Substitutions in an antibody Fv directed at an adaptin-like protein

The target is a clathrin/coatomer adaptor adaptin-like N-terminal domain-containing protein from Bilateria.

Target sequence: MEGGDLDPKVLSELKELATEVDVDFVRKAVRAIGRCAIKVETSTERCVSTLLELIQTKVNYVVQEAIVVIKDIFRKYPNRYESIISTLCENLDTLDEPEAR

Starting Fv, with VH and VL each numbered sequentially: VH: EVQLVESGGGLVQPGGSLRLSCVASGFTFSDDDMNWVRQAPGKGLEWLSYIYRDGDVTYYADSVKGRFTISRDNAKNSMYLQMNSLRAEDTAVYYCVRDYAEYDSDNQVVPNHSWGQGTLVTVSS VL: DIVMTQSPLSLPVTPGEPASISCRSSQSHPLLQLLGRDWYLQKPGQSPQLLIYLVSNRASGVPDRFSGSGSGTDFTLKISRVEAEDVGVYYCMQDFMTATFGQGTRLEIK

Predicted starting complex, target first:
Amino acid sequence: MEGGDLDPKVLSELKELATEVDVDFVRKAVRAIGRCAIKVETSTERCVSTLLELIQTKVNYVVQEAIVVIKDIFRKYPNRYESIISTLCENLDTLDEPEAR
Amino acid sequence: EVQLVESGGGLVQPGGSLRLSCVASGFTFSDDDMNWVRQAPGKGLEWLSYIYRDGDVTYYADSVKGRFTISRDNAKNSMYLQMNSLRAEDTAVYYCVRDYAEYDSDNQVVPNHSWGQGTLVTVSS
Amino acid sequence: DIVMTQSPLSLPVTPGEPASISCRSSQSHPLLQLLGRDWYLQKPGQSPQLLIYLVSNRASGVPDRFSGSGSGTDFTLKISRVEAEDVGVYYCMQDFMTATFGQGTRLEIK
Repeated sequence: MEGGDLDPKVLSELKELATEVDVDFVRKAVRAIGRCAIKVETSTERCVSTLLELIQTKVNYVVQEAIVVIKDIFRKYPNRYESIISTLCENLDTLDEPEAR
Repeated sequence: EVQLVESGGGLVQPGGSLRLSCVASGFTFSDDDMNWVRQAPGKGLEWLSYIYRDGDVTYYADSVKGRFTISRDNAKNSMYLQMNSLRAEDTAVYYCVRDYAEYDSDNQVVPNHSWGQGTLVTVSS
Repeated sequence: DIVMTQSPLSLPVTPGEPASISCRSSQSHPLLQLLGRDWYLQKPGQSPQLLIYLVSNRASGVPDRFSGSGSGTDFTLKISRVEAEDVGVYYCMQDFMTATFGQGTRLEIK
């Protein structure tokens, strides 16, 4: 699914890679999810949802990388920010203490 | 060594124009978002404008929207601020600010900023 | 537009005593807790330097007498024992879509 659509299997594979032990592979996988969201605007909501799932793993470097990537996505597509936050906001209650890491 | 060098400040009359430049070195300029921030003499920091790393997205503070234009030329490692219709209230030191991320010893992301030394703009009759 | 409000704006402190500076963001979004809420110090004649990032993390080289905390729209910088080298203007900052600074708190030795 090139050009206009994101293959759901590609996103699932990137999520699995982002749970690896090797920090460099994890960072590359999380960044790839971000590039998918930026390159394929229609995939932005699914990509942000996946990044929020990774944040809930509470693994500090995964959480921090996902946060940076989400920021890049919203800076690129500011018009999508409100709808995506509205859809996903209840999952963020578990993230109200980032300093607890 | 990371360096951000602003230039183009000076004395200008109200209603005049200036173009500020920021030349970057010591990092991959096209990887990072950039900002202009100013500080009037004896006053606080005021964010003015932001530009995305590819140059396609810009934001402006209400105080400068419509008068100032941010741009970048990634081939020249340079960012610019075109300032038109200058007012006395625009008198300030103008900083070029790099927005980037580092990693600490625990592999956590450190959001960070690099600041230039600033260039003074004085708007006075 | 986000407005960052600091209190107090002027903070005279006796050396060795604690200091506390508060900051409030005008917006309450779930992601604000995940994205940049930082503290900067601008010493006289210098550019601003990062003290605290992501609410509570000390930047490299920052003494442990500095600490940050907060939740929701409110966050606080504390200095457990003020030293003469801590003089300057402290800014809170939020970096979500763009950087927004508080008004600054001038810390002075009295």

All structures and binding changes described here are computed predictions, not laboratory measurements.

1. The first variant changes VL Leu35 to Phe, VL Ser56 to Thr and VL Phe96 to Tyr, and predicted binding holds steady. VL position 35 trades target Ile67 for Phe74, VL Tyr96 keeps target Phe74 but loses Tyr81, and VL Thr56 only grazes the target. The packing seems rearranged to no advantage, and the starting design remains the current lead.

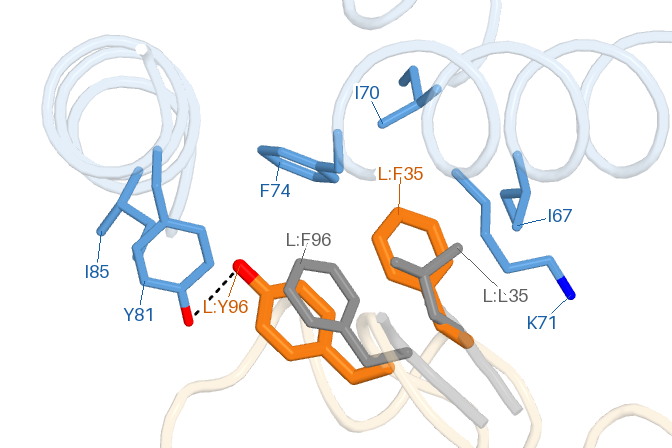
VL Phe96 to Tyr and VL Leu35 to Phe, with old side chains in gray, new ones in orange and target residues, including Ile67, Phe74 and Tyr81, in blue. Each close-up shows one of several predicted models, with close polar atoms joined by dashes; a bond that most other predictions lack is treated as absent in the text.

2. With VH Asn107 to Leu, predicted affinity is similar to that of the current lead. Both residues rest against target Val23, but the binder shifts and loses a hydrogen bond from its backbone to target Arg27. That bond appears dispensable, and the substitution is not kept.

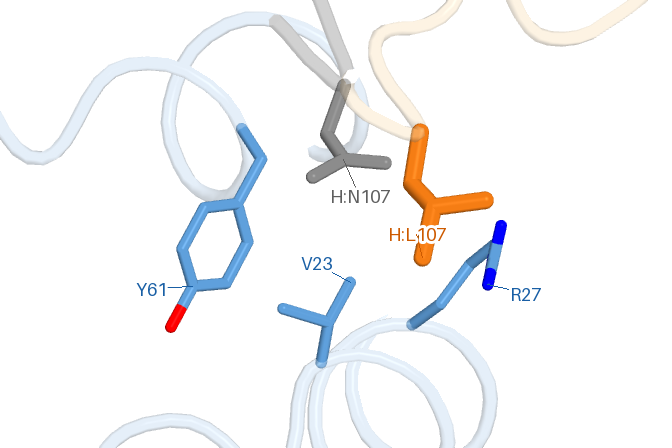
VH Asn107 to Leu beside target Val23, Arg27 and Tyr61.

3. Relative to the current lead, VH Asp99 to Glu strengthens the modelled association. Aspartate forms a salt bridge with target Arg75 alone, whereas glutamate, one methylene longer, pairs with both Lys71 and Arg75. The extra reach probably explains the gain, although VL Asp95 gives up its own bridge to target Arg75. This variant becomes the current lead.

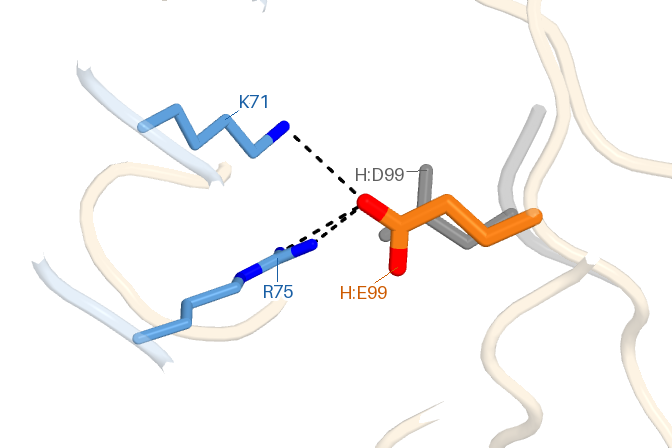
VH Asp99 to Glu with target Lys71 and Arg75.

4. VL Leu34 to Arg seems neutral for predicted binding. Hydrophobic contacts with target Ile55, Ile67 and Leu95 give way to a salt bridge with target Glu97. Elsewhere, the bridges from VH Asp33 to target Arg75 and from VH Glu99 to target Lys71 disappear. Gains and losses may cancel, and the current lead stands.

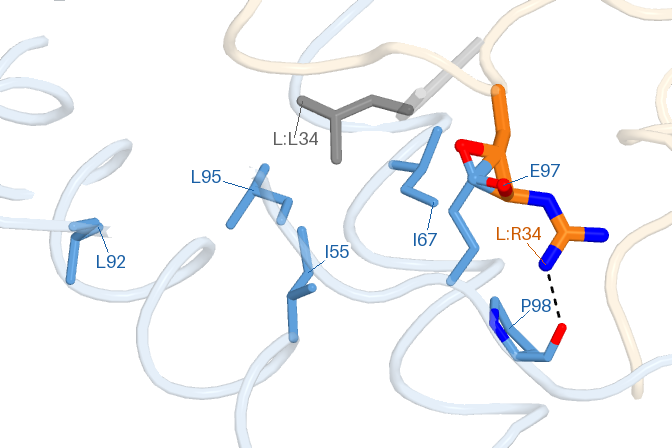
VL Leu34 to Arg among target Ile55, Ile67, Leu95 and Glu97.

5. The variant combining VH Asp33 to Gly, VL Leu34 to Arg and VL Leu35 to Val far outperforms the current lead in predicted binding. Glycine sacrifices a salt bridge with target Arg75 but removes a negative charge near target Asp72, which now hydrogen-bonds to VH Tyr52. VL Val35 packs against target Ile67 and Lys71, where leucine only brushed Ile67, and VL Arg34 leaves the hydrophobic contacts for target Glu97. Relieved repulsion and closer packing are both plausible causes. The arginine alone was neutral, but the credit cannot be divided further. All three substitutions are carried forward.

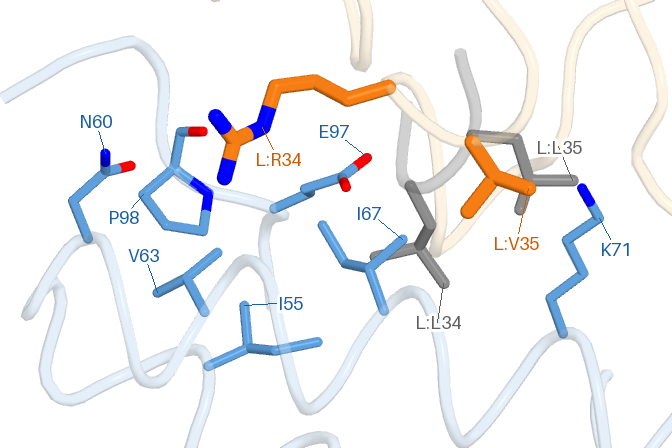
VL Leu34 to Arg and VL Leu35 to Val with target Ile55, Ile67, Lys71 and Glu97.

6. On this prediction, VH Asn107 to Asp would make binding no different. Aspartate keeps the contact with target Val23 and adds a salt bridge to target Arg27. An ion pair may only repay the cost of stripping water from its charges, and the substitution is not adopted.

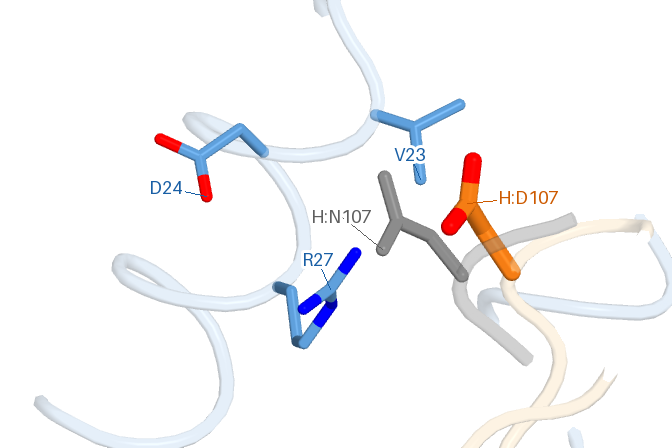
VH Asn107 to Asp near target Val23, Asp24 and Arg27.

7. For VH Ala101 to Ile, VH Asn107 to Asp and VH Gln108 to Asn together, predicted binding is steady. The isoleucine gains contact with target Val68, the aspartate pairs with target Arg31 but approaches the like-charged Asp24, and the asparagine bonds to target Arg27 in place of Asn60. Lost links from VH Asp56 to target Lys76 and from VH Tyr103 to target Arg31 may offset the additions. The current lead is unchanged.

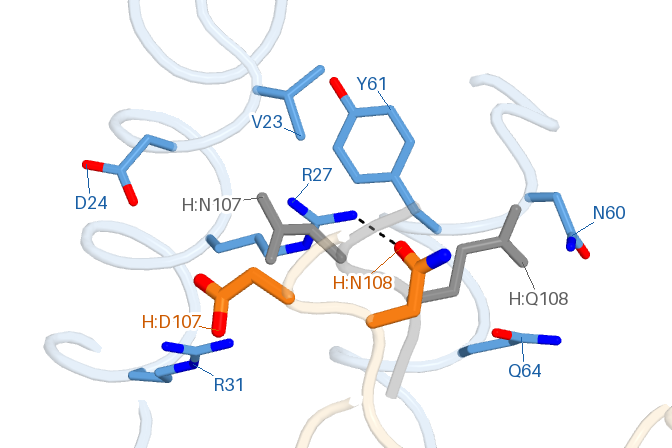
VH Asn107 to Asp and VH Gln108 to Asn with target Asp24, Arg27, Arg31 and Asn60.

8. With VH Tyr103 to Arg, predicted affinity is lower than that of the current lead. Tyrosine lies against target Arg27, Arg31 and Glu65, hydrogen-bonding to the last two. Arginine forms a salt bridge with that glutamate but brings positive charge close to both target arginines. Repulsion and lost ring packing probably outweigh the new bridge, so tyrosine stays.

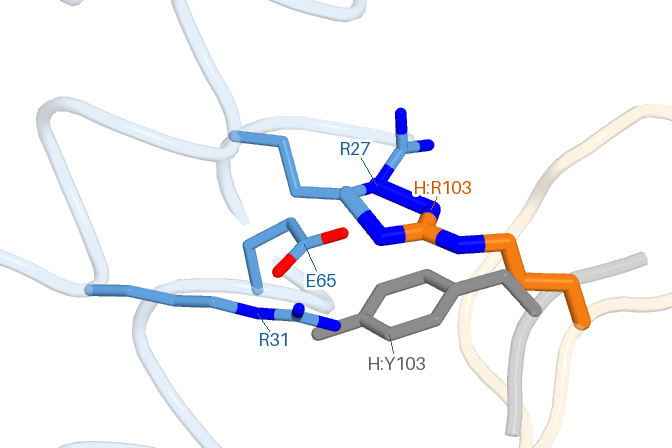
VH Tyr103 to Arg beside target Arg27, Arg31 and Glu65.

9. Relative to the current lead, combining VH Gln108 to Asn, VH Val109 to Pro and VL Gln33 to Arg weakens the modelled association. VH position 108 exchanges target Asn60 and Tyr61 for Gln64, and the proline lacks valine's contact with target Glu65. VL Arg33 newly reaches target Thr94 and Asp96. This variant alone cannot show which substitution is responsible, and it is set aside.

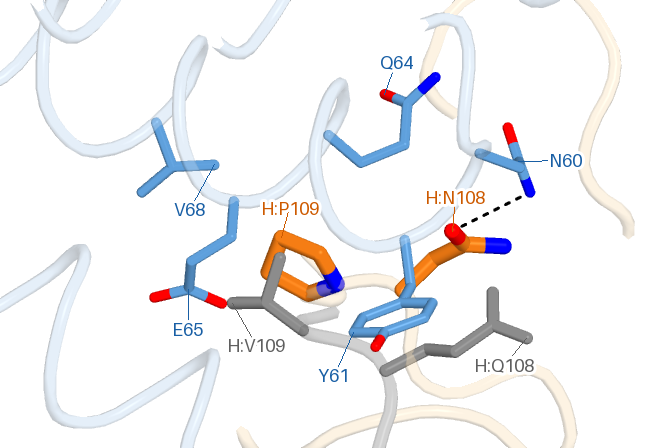
VH Val109 to Pro and VH Gln108 to Asn with target Asn60, Gln64, Glu65 and Val68.

10. On its own, VH Val109 to Pro seems to hurt predicted binding. Proline touches the same target residues as valine, Gln64, Glu65 and Val68, so the local contacts do not explain the decline. Its constrained backbone may disturb the fit elsewhere, as VL Asn57 loses a hydrogen bond to target Gln64 and VL Leu31 and Phe96 lose some packing. Proline could therefore account for the previous result, and valine is retained.

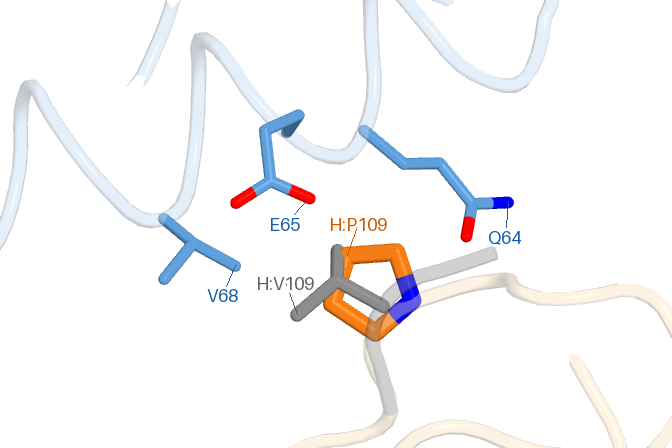
VH Val109 to Pro against target Gln64, Glu65 and Val68.

11. The variant with VL Val35 to Ala, VL Ser56 to Pro and VL Phe96 to Ile parallels the current lead in predicted binding. The alanine only skims target Ile67, the isoleucine loses the ring's packing against target Phe74 and Tyr81, and VL position 56 still makes no stable contact. VH Val109 gains a backbone hydrogen bond to target Gln64, but the contacts do not readily explain this tolerance. None of the substitutions is kept.

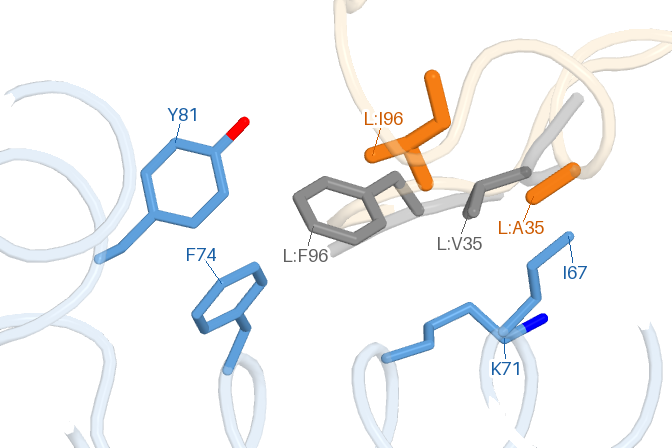
VL Phe96 to Ile and VL Val35 to Ala with target Ile67, Lys71, Phe74 and Tyr81.

12. VH Ala101 to Ile alone is predicted to make binding no different. The larger side chain reaches target Val68, which alanine does not, while VL Leu31 loses contact with target Leu95. Extra bulk here appears to be tolerated without benefit, and the current lead stands.

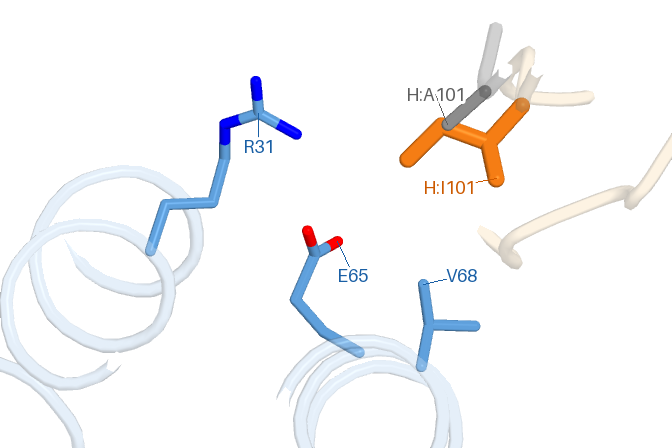
VH Ala101 to Ile near target Arg31, Glu65 and Val68.

13. For VH Tyr103 to Glu, VL Leu31 to Tyr and VL Val35 to Leu together, predicted binding worsens. Glutamate replaces tyrosine's packing and hydrogen bonds with a salt bridge to target Arg27. VL Tyr31 keeps target Cys89 but exchanges Leu52 and Leu95 for Ile85, and VL Leu35 loses target Lys71. A cost at VH position 103 would agree with variant 8, although any of the three may contribute. The variant is dropped.

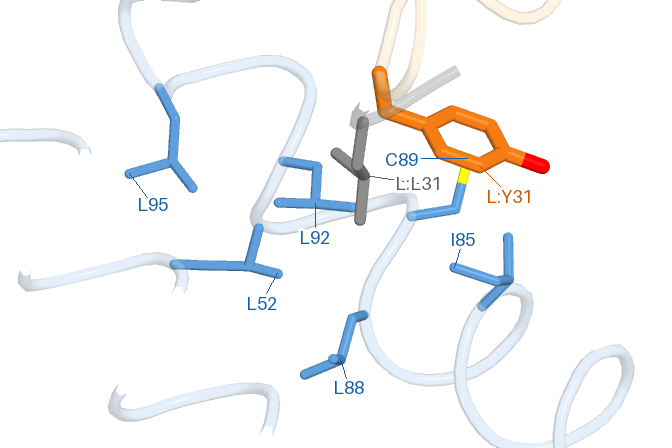
VL Leu31 to Tyr among target Leu52, Ile85, Cys89 and Leu95.

14. With VL Gln33 to Arg alone, predicted affinity is similar to that of the current lead. Glutamine has no lasting contact, whereas arginine touches target Thr94 and bonds through its backbone to target Asp96. VL Phe96 meanwhile loses its backbone hydrogen bond to target Arg75, perhaps cancelling any gain. Glutamine stays.

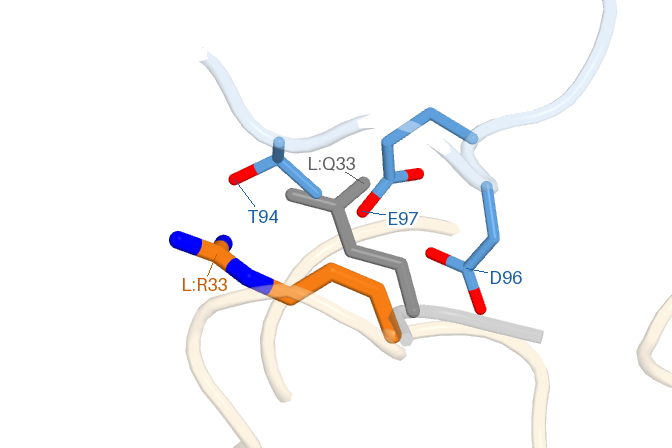
VL Gln33 to Arg beside target Thr94, Asp96 and Glu97.

15. Relative to the current lead, combining VH Tyr52 to Ser, VH Asn107 to Arg and VL Met97 to Thr greatly weakens the modelled association. Serine loses tyrosine's hydrogen bond to target Asp72 and its packing against Arg75 and Lys76. Threonine keeps target Phe74 but loses Arg75, Pro78 and Tyr81, while the new arginine adds contacts with target Val21 and Tyr61. The binder shifts, breaking the salt bridges of VH Arg53, Asp54 and Asp56. Disruption of this network is a likely cause, though no substitution is isolated, and none is kept.

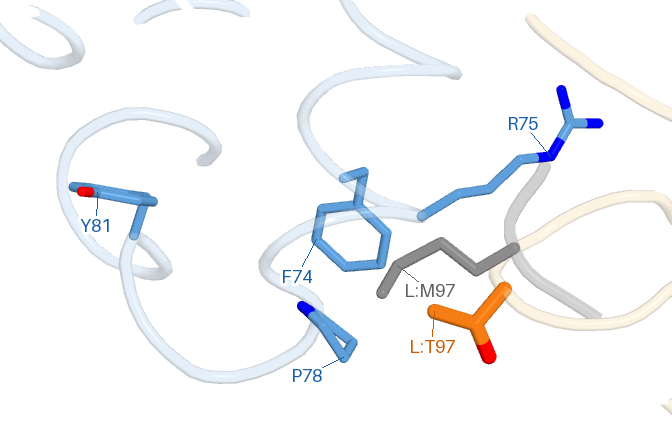
VL Met97 to Thr with target Phe74, Arg75, Pro78 and Tyr81.

16. By itself, VH Gln108 to Asn seems neutral for predicted binding. The shorter amide keeps the hydrogen bond to target Asn60, and replaces packing against target Tyr61 with a bond to its backbone and contact with Gln64. This further implicates the proline in variant 9. The current lead is retained.

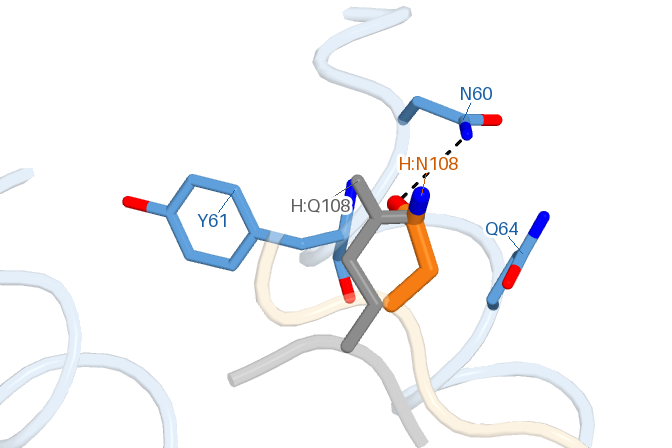
VH Gln108 to Asn near target Asn60, Tyr61 and Gln64.

The best design overall is variant 5, which carries VH Asp33 to Gly, VH Asp99 to Glu, VL Leu34 to Arg and VL Leu35 to Val. Its predicted binding is far better than that of the starting design, and its interface is modelled with moderate confidence.

Final sequence: VH: EVQLVESGGGLVQPGGSLRLSCVASGFTFSDDGMNWVRQAPGKGLEWLSYIYRDGDVTYYADSVKGRFTISRDNAKNSMYLQMNSLRAEDTAVYYCVREYAEYDSDNQVVPNHSWGQGTLVTVSS VL: DIVMTQSPLSLPVTPGEPASISCRSSQSHPLLQRVGRDWYLQKPGQSPQLLIYLVSNRASGVPDRFSGSGSGTDFTLKISRVEAEDVGVYYCMQDFMTATFGQGTRLEIK

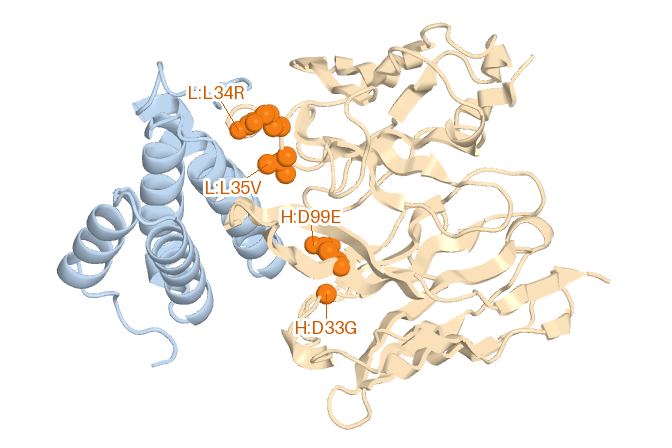
The whole final complex, with the target in pale blue, the binder in pale orange and side chains that differ from the start as orange spheres.

The predictions favor a binder that matches the charged patch of target Lys71, Asp72, Arg75 and Lys76. This means glutamate at VH 99 to span Lys71 and Arg75, VH Tyr52 and Arg53 facing Asp72, and VH Asp54 and Asp56 facing Lys76. Glycine at VH 33, arginine at VL 34 and valine at VL 35 are favored as a set. The mixed charges of target Arg27, Arg31 and Glu65 suit a neutral, hydrogen-bonding ring at VH 103, with valine nearby at VH 109. Nonpolar VL Leu31 and Met97 cover the hydrophobic surfaces around target Cys89 and Phe74, although neither is tested alone.

The predictions argue against arginine at VH 103, proline at VH 109 and, less certainly, acids at VH 33 or 103 and smaller side chains at VH 52 and VL 97. Added contacts at VH 101, 107 and 108 or VL 33 bring no predicted gain by themselves.